# Tuning a nanobody against a bacterial mRNA interferase

This site on a bacterial mRNA interferase poses a mixed chemical problem. A loop with exposed backbone groups lies beside a largely hydrophobic helical face, and the helix runs into an acidic tail. A binder has to accommodate hydrogen bonding, nonpolar surface and negative charge within one small area.

Target sequence: MQCRRGEIWLVNLDPTIGAEIRKTRPAVIVSSDAIGKLPIRLIAPITDWKPYFSGNLWHIQIEPNRINGLSKVSAIDTLQIRGIDTKRLVRKLGKVSDELMRKTTQAIALVIDYEEERGR

Starting nanobody: QVQLQESGGGLVQAGGSLRLSCAASGRIRRNYIMGWFRQAPGKEREFVAAILLYLGNTYDADSVKGRFAISRDNAKNTVYLQMNSLKPEDTAVYYCAAGRALRLDEEPDDTAYWGQGTQVTVSS

In silico complex, binder last:
Amino acid sequence: MQCRRGEIWLVNLDPTIGAEIRKTRPAVIVSSDAIGKLPIRLIAPITDWKPYFSGNLWHIQIEPNRINGLSKVSAIDTLQIRGIDTKRLVRKLGKVSDELMRKTTQAIALVIDYEEERGR
Amino acid sequence: QVQLQESGGGLVQAGGSLRLSCAASGRIRRNYIMGWFRQAPGKEREFVAAILLYLGNTYDADSVKGRFAISRDNAKNTVYLQMNSLKPEDTAVYYCAAGRALRLDEEPDDTAYWGQGTQVTVSS
């Protein structure tokens, strides 16, 4: 199973507990391709967009287009990043733009409180 | 040791406009939110508008949506609040703040910088 950072795949997220995003849903591969042959990837799930998400630092809006394969305005949820076995990958839908991938990476950094330029 | 200085407040008639400025004396961390809160006498401080410095996305309180707009000038280390169609209920002290939060409409944590406030008075 060949997948790359920035691709959108349908992913089987079940079973889950509580507020965890569940079902088979689109997700963005956010882990480095340097992982190579290891059977684990980090993903950020994609859900429907809701207007109040614009205030959340962890929700990145994505507009549907032919390249990304989405059918409606959606949210990349960087708070619900998880490690998955590549056996959970169902099929490739498309790819996010480089610009959106950069924004997604920045949101992940905010959520995990990473700050490279502290005190400089 | 960053200080925030608000300016642009004053007295204005209903329907008028004002532009508030908030200048930072030093570099604000890029993952900080900068924004405006206001407090009318006898009321709790409330969110008005904010911008995430790193991504540039903005959020406005429902009570000011369509009338107020937040923007920034990175070169001048300054955030602006354009206030149009002002109403008497907009009368308050407007505070600039910079800090960390999970949402753009939250008050930032206890490491935040706060300005001294600028009075906006809207007469009927």

All structures and effects on binding here come from computation, not experiment. Residues are numbered sequentially along each chain, without an antibody numbering scheme, and belong to the nanobody unless assigned to the target. Each variant is built from and compared with the reference, the best design so far, which is initially the starting nanobody.

## Variant 1: Arg29Lys

This CDR1 replacement is predicted to be neutral. Lysine, like arginine, rests against the target's Glu115 and forms a salt bridge with it, so either long, positive side chain appears adequate. Neighbouring Arg30 gains a salt bridge to the target's Glu116, but the reference stays unchanged.

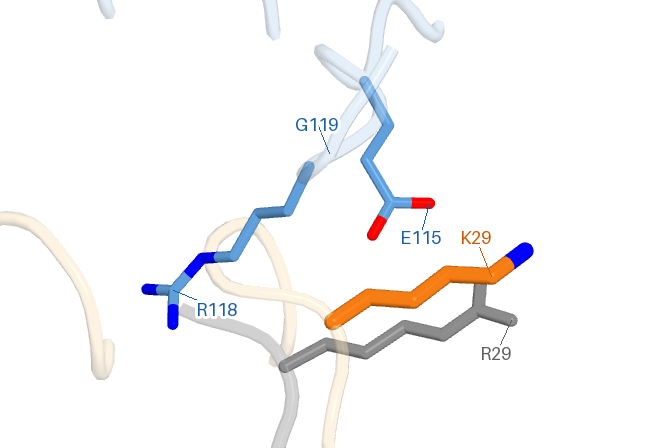
Arg29Lys near the target's Glu115, Arg118 and Gly119, with the old side chain gray, the new one orange and target residues blue. Each close-up shows one of several predicted models, with close polar atoms joined by dashes; some don't hold up in repeat predictions, and the text doesn't count them.

## Variant 2: Tyr59Val + Ala101Arg + Arg103Ser

The variant scores below the reference and cannot be placed reliably on the target. In the reference, Tyr59 of CDR2 lies against the target's Ser54 and Gly55. In CDR3, Ala101 grazes the target's Leu57, while Arg103 hydrogen-bonds to its Tyr52 backbone and Asn56. Shortening Tyr59 and Arg103 may sacrifice their contacts, though the three effects cannot be separated.

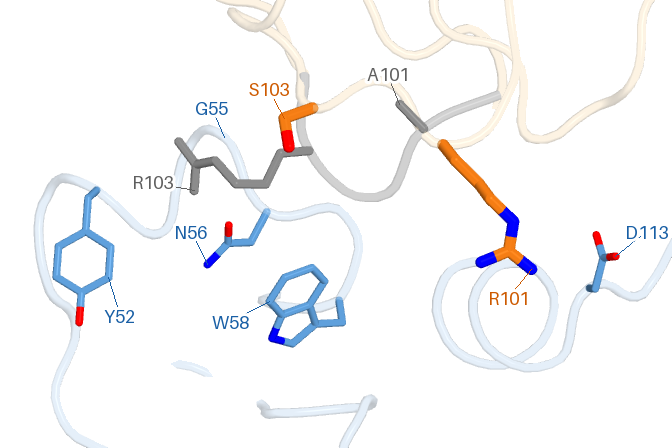
Arg103Ser and Ala101Arg with the target's Tyr52, Gly55, Asn56, Trp58 and Asp113.

## Variant 3: Arg100Gln

Removing this CDR3 charge is predicted to be harmless, without improving on the reference. The salt bridge to the target's Asp113 becomes a hydrogen bond from glutamine, and Arg29 now pairs with that aspartate. A nearby positive residue may thus be compensating.

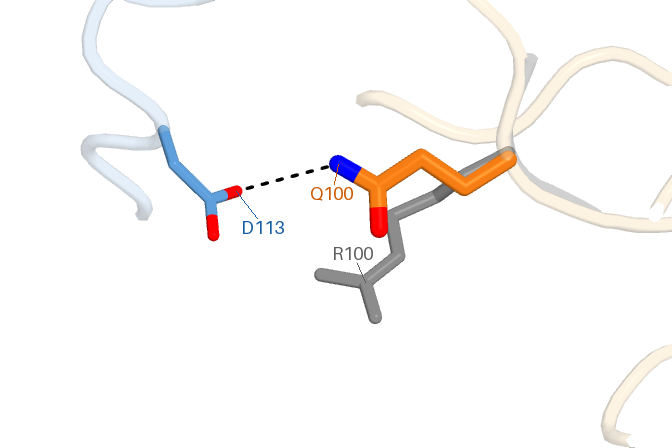
Arg100Gln beside the target's Asp113.

## Variant 4: Arg30Asn + Arg100Asn + Leu104Ser

Together these replacements are expected to reduce affinity, and no dependable binding geometry emerges. Arg30 has no persistent contact in the reference, whereas Arg100 pairs with the target's Asp113. Leu104, in CDR3, covers the target's Gly55 and Leu57 and shares a backbone hydrogen bond with that glycine. Losing positive charge, nonpolar surface or both could be responsible.

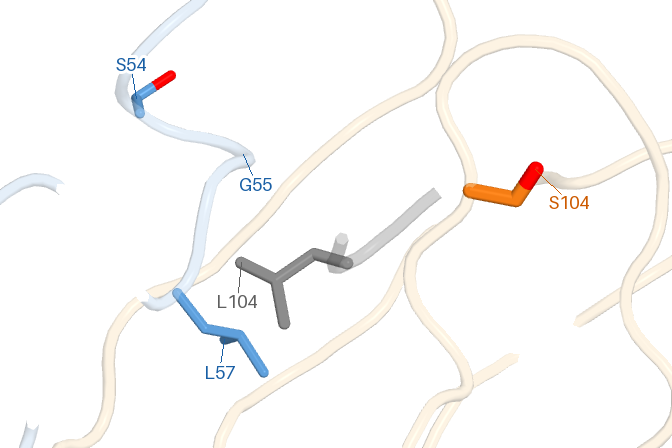
Leu104Ser, overlaid on the reference pose, with the target's Ser54, Gly55 and Leu57.

## Variant 5: Ile33Arg + Leu55Ala + Leu104His

This combination is predicted to be deleterious, with the modelled complex too uncertain to interpret. In the reference, Ile33 of CDR1 brushes the target's Leu57, Leu55 of CDR2 leans on its Gln106, and Leu104 covers its loop. Each replacement shrinks a hydrophobic side chain or makes it polar, which may weaken the fit.

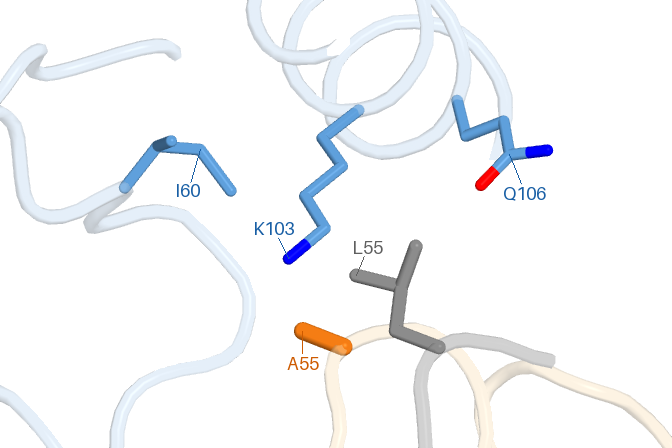
Leu55Ala with the target's Ile60, Lys103 and Gln106.

## Variant 6: Asn31Asp

The variant scores level with the reference and is not carried forward. Aspartate is nearly the same shape as asparagine and keeps this CDR1 position against the target's Leu110. Shape may matter more than charge for this contact.

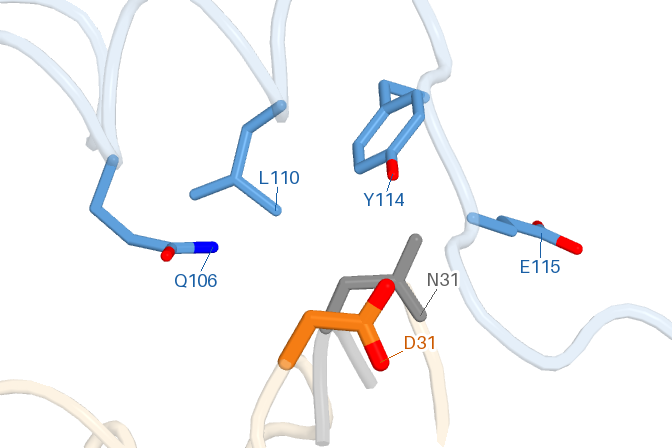
Asn31Asp with the target's Gln106, Leu110, Tyr114 and Glu115.

## Variant 7: Asn57Phe

The result is a predicted loss, and the nanobody's placement becomes uncertain. Asn57, in CDR2, has no stable target contact in the reference, so the contacts offer no explanation. A bulky aromatic ring might crowd the interface or disturb the CDR2 loop.

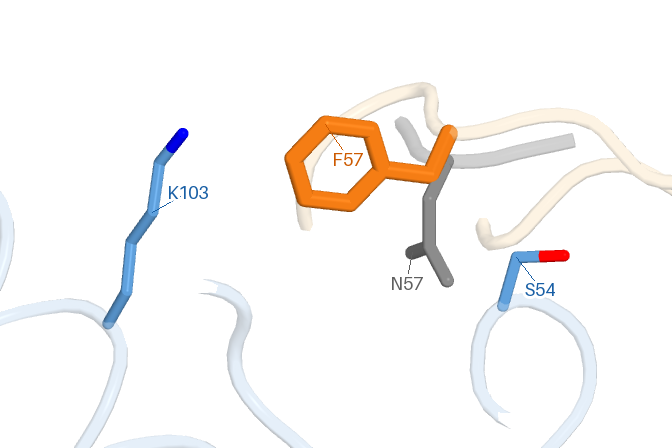
Asn57Phe, overlaid on the reference pose, near the target's Ser54 and Lys103.

## Variant 8: Asn57Ser

Serine here is predicted to be harmless, and the reference stands. Like asparagine, it makes no lasting target contact, although others shift. Tyr59 trades the target's Ser54 for its Leu57, which Leu52 releases, and Leu102 takes over from Asn31 against the target's Leu110. Taken with variant 7, this suggests that a small polar residue suits position 57.

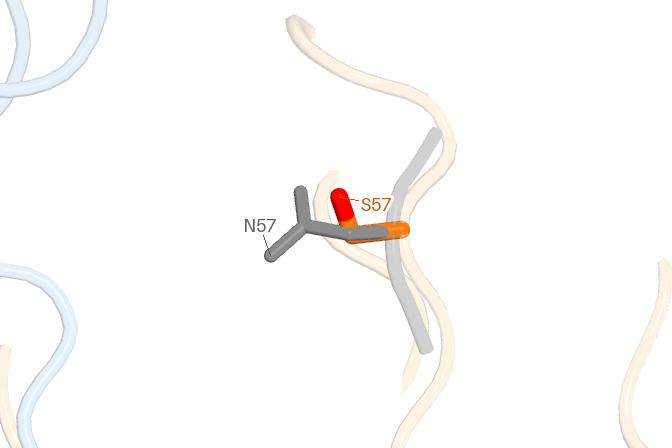
Asn57Ser, with the old binder overlaid on the new pose and no target residue close enough to draw.

## Variant 9: Arg103Thr

This replacement is expected to reduce affinity, and it leaves no trustworthy model of the complex. Arg103 lies along the target's Tyr52, Gly55 and Asn56, hydrogen-bonding to the tyrosine's backbone and to the asparagine. Threonine can donate a hydrogen bond too, but probably lacks the reach.

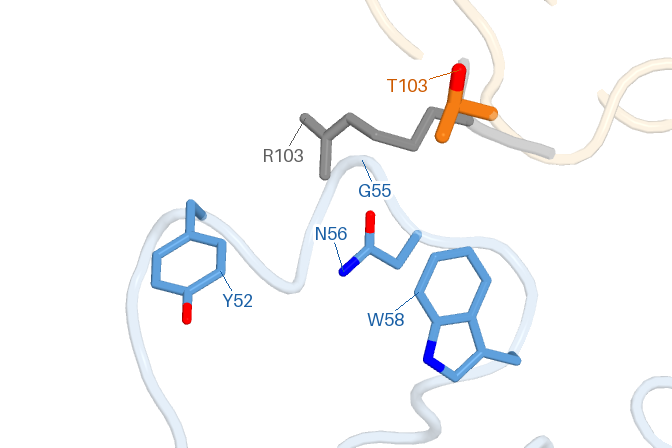
Arg103Thr with the target's Tyr52, Gly55, Asn56 and Trp58.

## Variant 10: Arg103Ile

Isoleucine at this position scores below the reference, again without a reliable pose. It offers nonpolar surface, but its short, branched side chain cannot hydrogen-bond. With both threonine and isoleucine disfavoured, the target's loop seems to need arginine's combination of length and a polar tip.

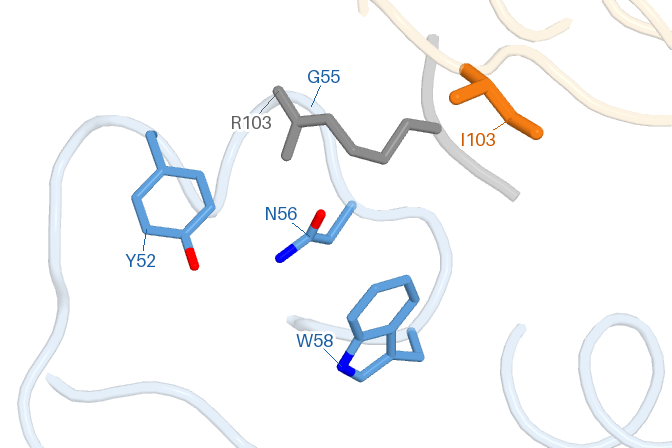
Arg103Ile, overlaid on the reference pose, with the target's Tyr52, Gly55, Asn56 and Trp58.

## Variant 11: Leu52Trp + Tyr54Arg + Leu104Gln

These replacements are predicted to be harmful as a set, and the docking is unresolved. In the reference's CDR2, Leu52 touches the target's Leu57 and Leu110, and Tyr54 meets its Gln106. Tryptophan could crowd those leucines, while arginine and glutamine add polarity to the interface, the latter where Leu104 covers the target's loop.

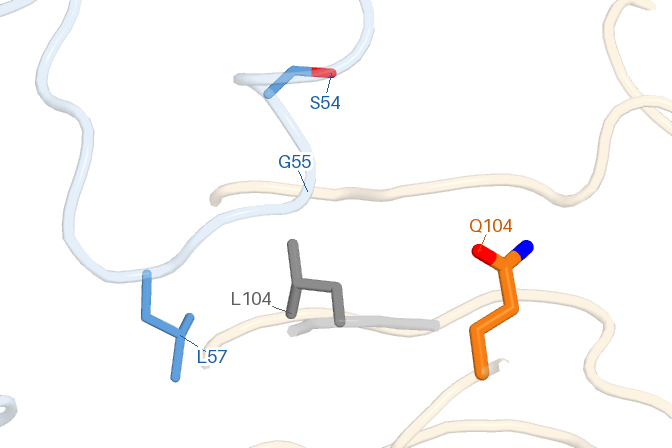
Leu104Gln, overlaid on the reference pose, with the target's Ser54, Gly55 and Leu57.

## Variant 12: Asn31Ala + Leu52Gln + Arg100Trp

A predicted loss follows, with no settled orientation on the target. Asn31 and Leu52 both border the target's Leu110 in the reference. Alanine offers less surface there, glutamine brings an amide toward a hydrophobic patch, and tryptophan cannot reproduce Arg100's salt bridge to the target's Asp113. Any of these could contribute.

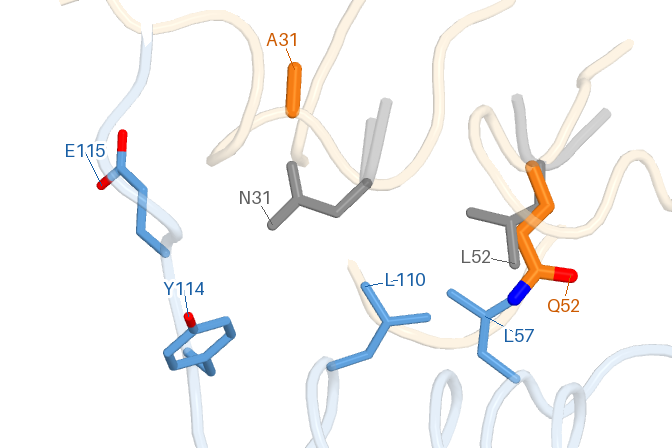
Leu52Gln and Asn31Ala with the target's Leu57, Leu110, Tyr114 and Glu115.

## Variant 13: Arg100Asp + Leu102Val + Leu104Phe

This CDR3 combination scores below the reference and yields no credible complex. Aspartate would put a negative charge near the target's Asp113, inviting repulsion. Leu102 and Leu104 make backbone hydrogen bonds to the target's Leu57 and Gly55, respectively. New side chains keep those backbone groups but may misalign them.

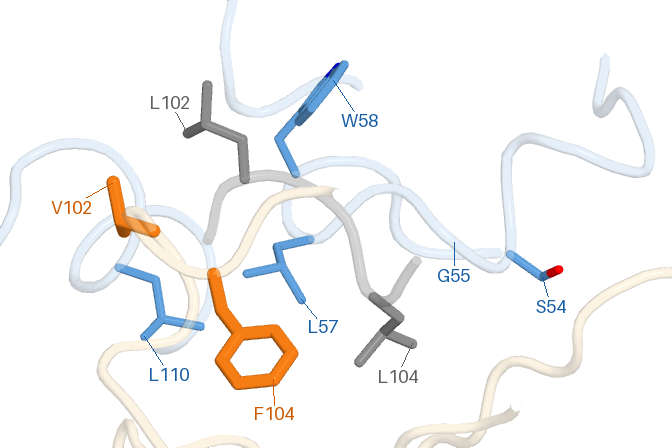
Leu102Val and Leu104Phe, overlaid on the reference pose, with the target's Ser54, Gly55, Leu57, Trp58 and Leu110.

## Variant 14: Tyr54Leu

This CDR2 replacement is expected to enhance affinity, and the variant becomes the reference. Tyrosine rests on the target's Gln106; leucine keeps that contact and also reaches its Leu110, one helical turn along. A compact, branched hydrocarbon seems to fit this helical face better than a flat ring.

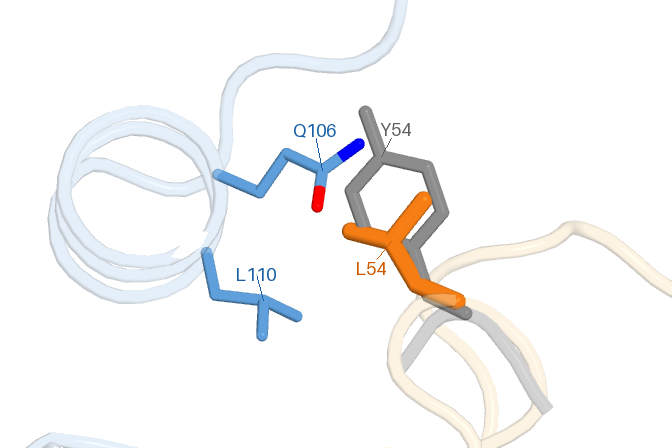
Tyr54Leu beside the target's Gln106 and Leu110.

## Variant 15: Leu52Ser + Arg100Lys + Asp109Gly

The combination brings a large predicted gain and becomes the reference, with Leu54 retained. Ser52 still touches the target's Leu57 but gives up its Leu110. Leu55 now reaches both target leucines and Leu102 meets the target's Leu110, while Ile33 loses touch with the target's Leu57. The small serine may make room for its neighbours to close in.

Lys100 keeps the salt bridge to the target's Asp113 and adds another to its Glu115. Position 109, in CDR3, makes no persistent contact before or after, though glycine removes a negative charge and adds flexibility. None of the three is tested alone, so the credit belongs to the set.

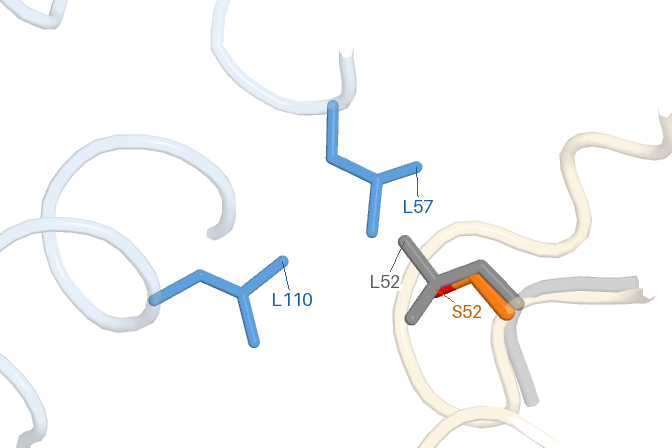
Leu52Ser with the target's Leu57 and Leu110.

## Variant 16: Thr58Ser + Tyr59Phe + Leu102Ile

These conservative replacements are predicted to be deleterious and are not kept. In CDR2, Ser58 loses threonine's faint contact with the target's Ser54, while Phe59 preserves tyrosine's contacts with its Ser54 and Gly55. Ile102 retains the backbone hydrogen bond to the target's Leu57 and still touches its Trp58 and Leu110, but no longer its Val111. Branching nearer the backbone may shorten its reach, although the other replacements could also matter.

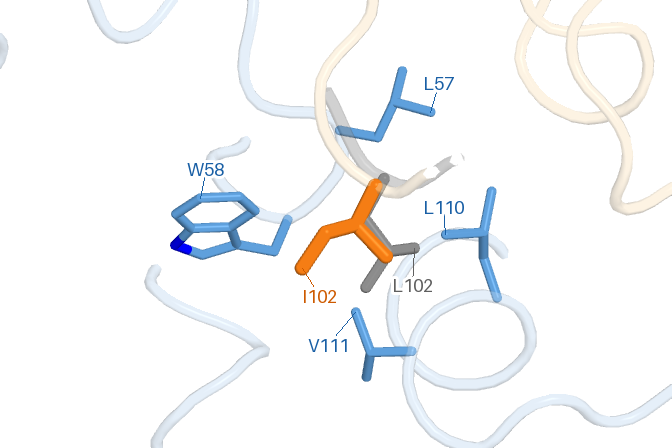
Leu102Ile with the target's Leu57, Trp58, Leu110 and Val111.

## The resulting design

The best design is variant 15, carrying Leu52Ser + Tyr54Leu + Arg100Lys + Asp109Gly. It scores far above the starting nanobody, and its interface is predicted with moderate confidence.

Final sequence: QVQLQESGGGLVQAGGSLRLSCAASGRIRRNYIMGWFRQAPGKEREFVAAISLLLGNTYDADSVKGRFAISRDNAKNTVYLQMNSLKPEDTAVYYCAAGKALRLDEEPGDTAYWGQGTQVTVSS

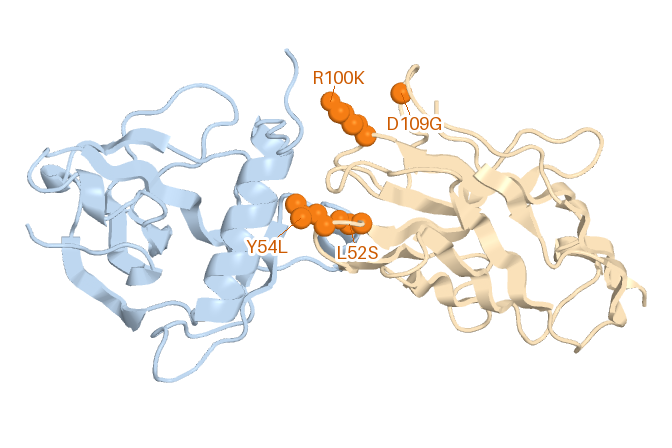
The final complex, with the target pale blue, the nanobody pale orange and side chains that differ from the start shown as orange spheres.

## What this target wants

At the target's loop, the predictions favour Arg103 reaching to the target's Tyr52 and Asn56, and the backbone of Leu102 and Leu104 pairing with its Leu57 and Gly55. An aromatic residue at position 59 covers the target's Ser54 and Gly55.

On the hydrophobic face, they favour leucines at positions 54, 55 and 102, converging on the target's Leu110, with Leu102 also reaching its Trp58 and Val111. A small serine at position 52 accompanies this arrangement. At the acidic tail, they favour positive side chains: Arg29, Arg30 and Lys100 pair with the target's Asp113, Glu115 and Glu116, although lysine at 29 or glutamine at 100 is tolerated in the starting design.

The predictions most directly discourage short, branched residues at position 103 and a bulky ring at 57. Replacing Leu104, putting tryptophan or glutamine at 52, or placing an acid at 100 also looks risky, but that evidence comes only from combined replacements.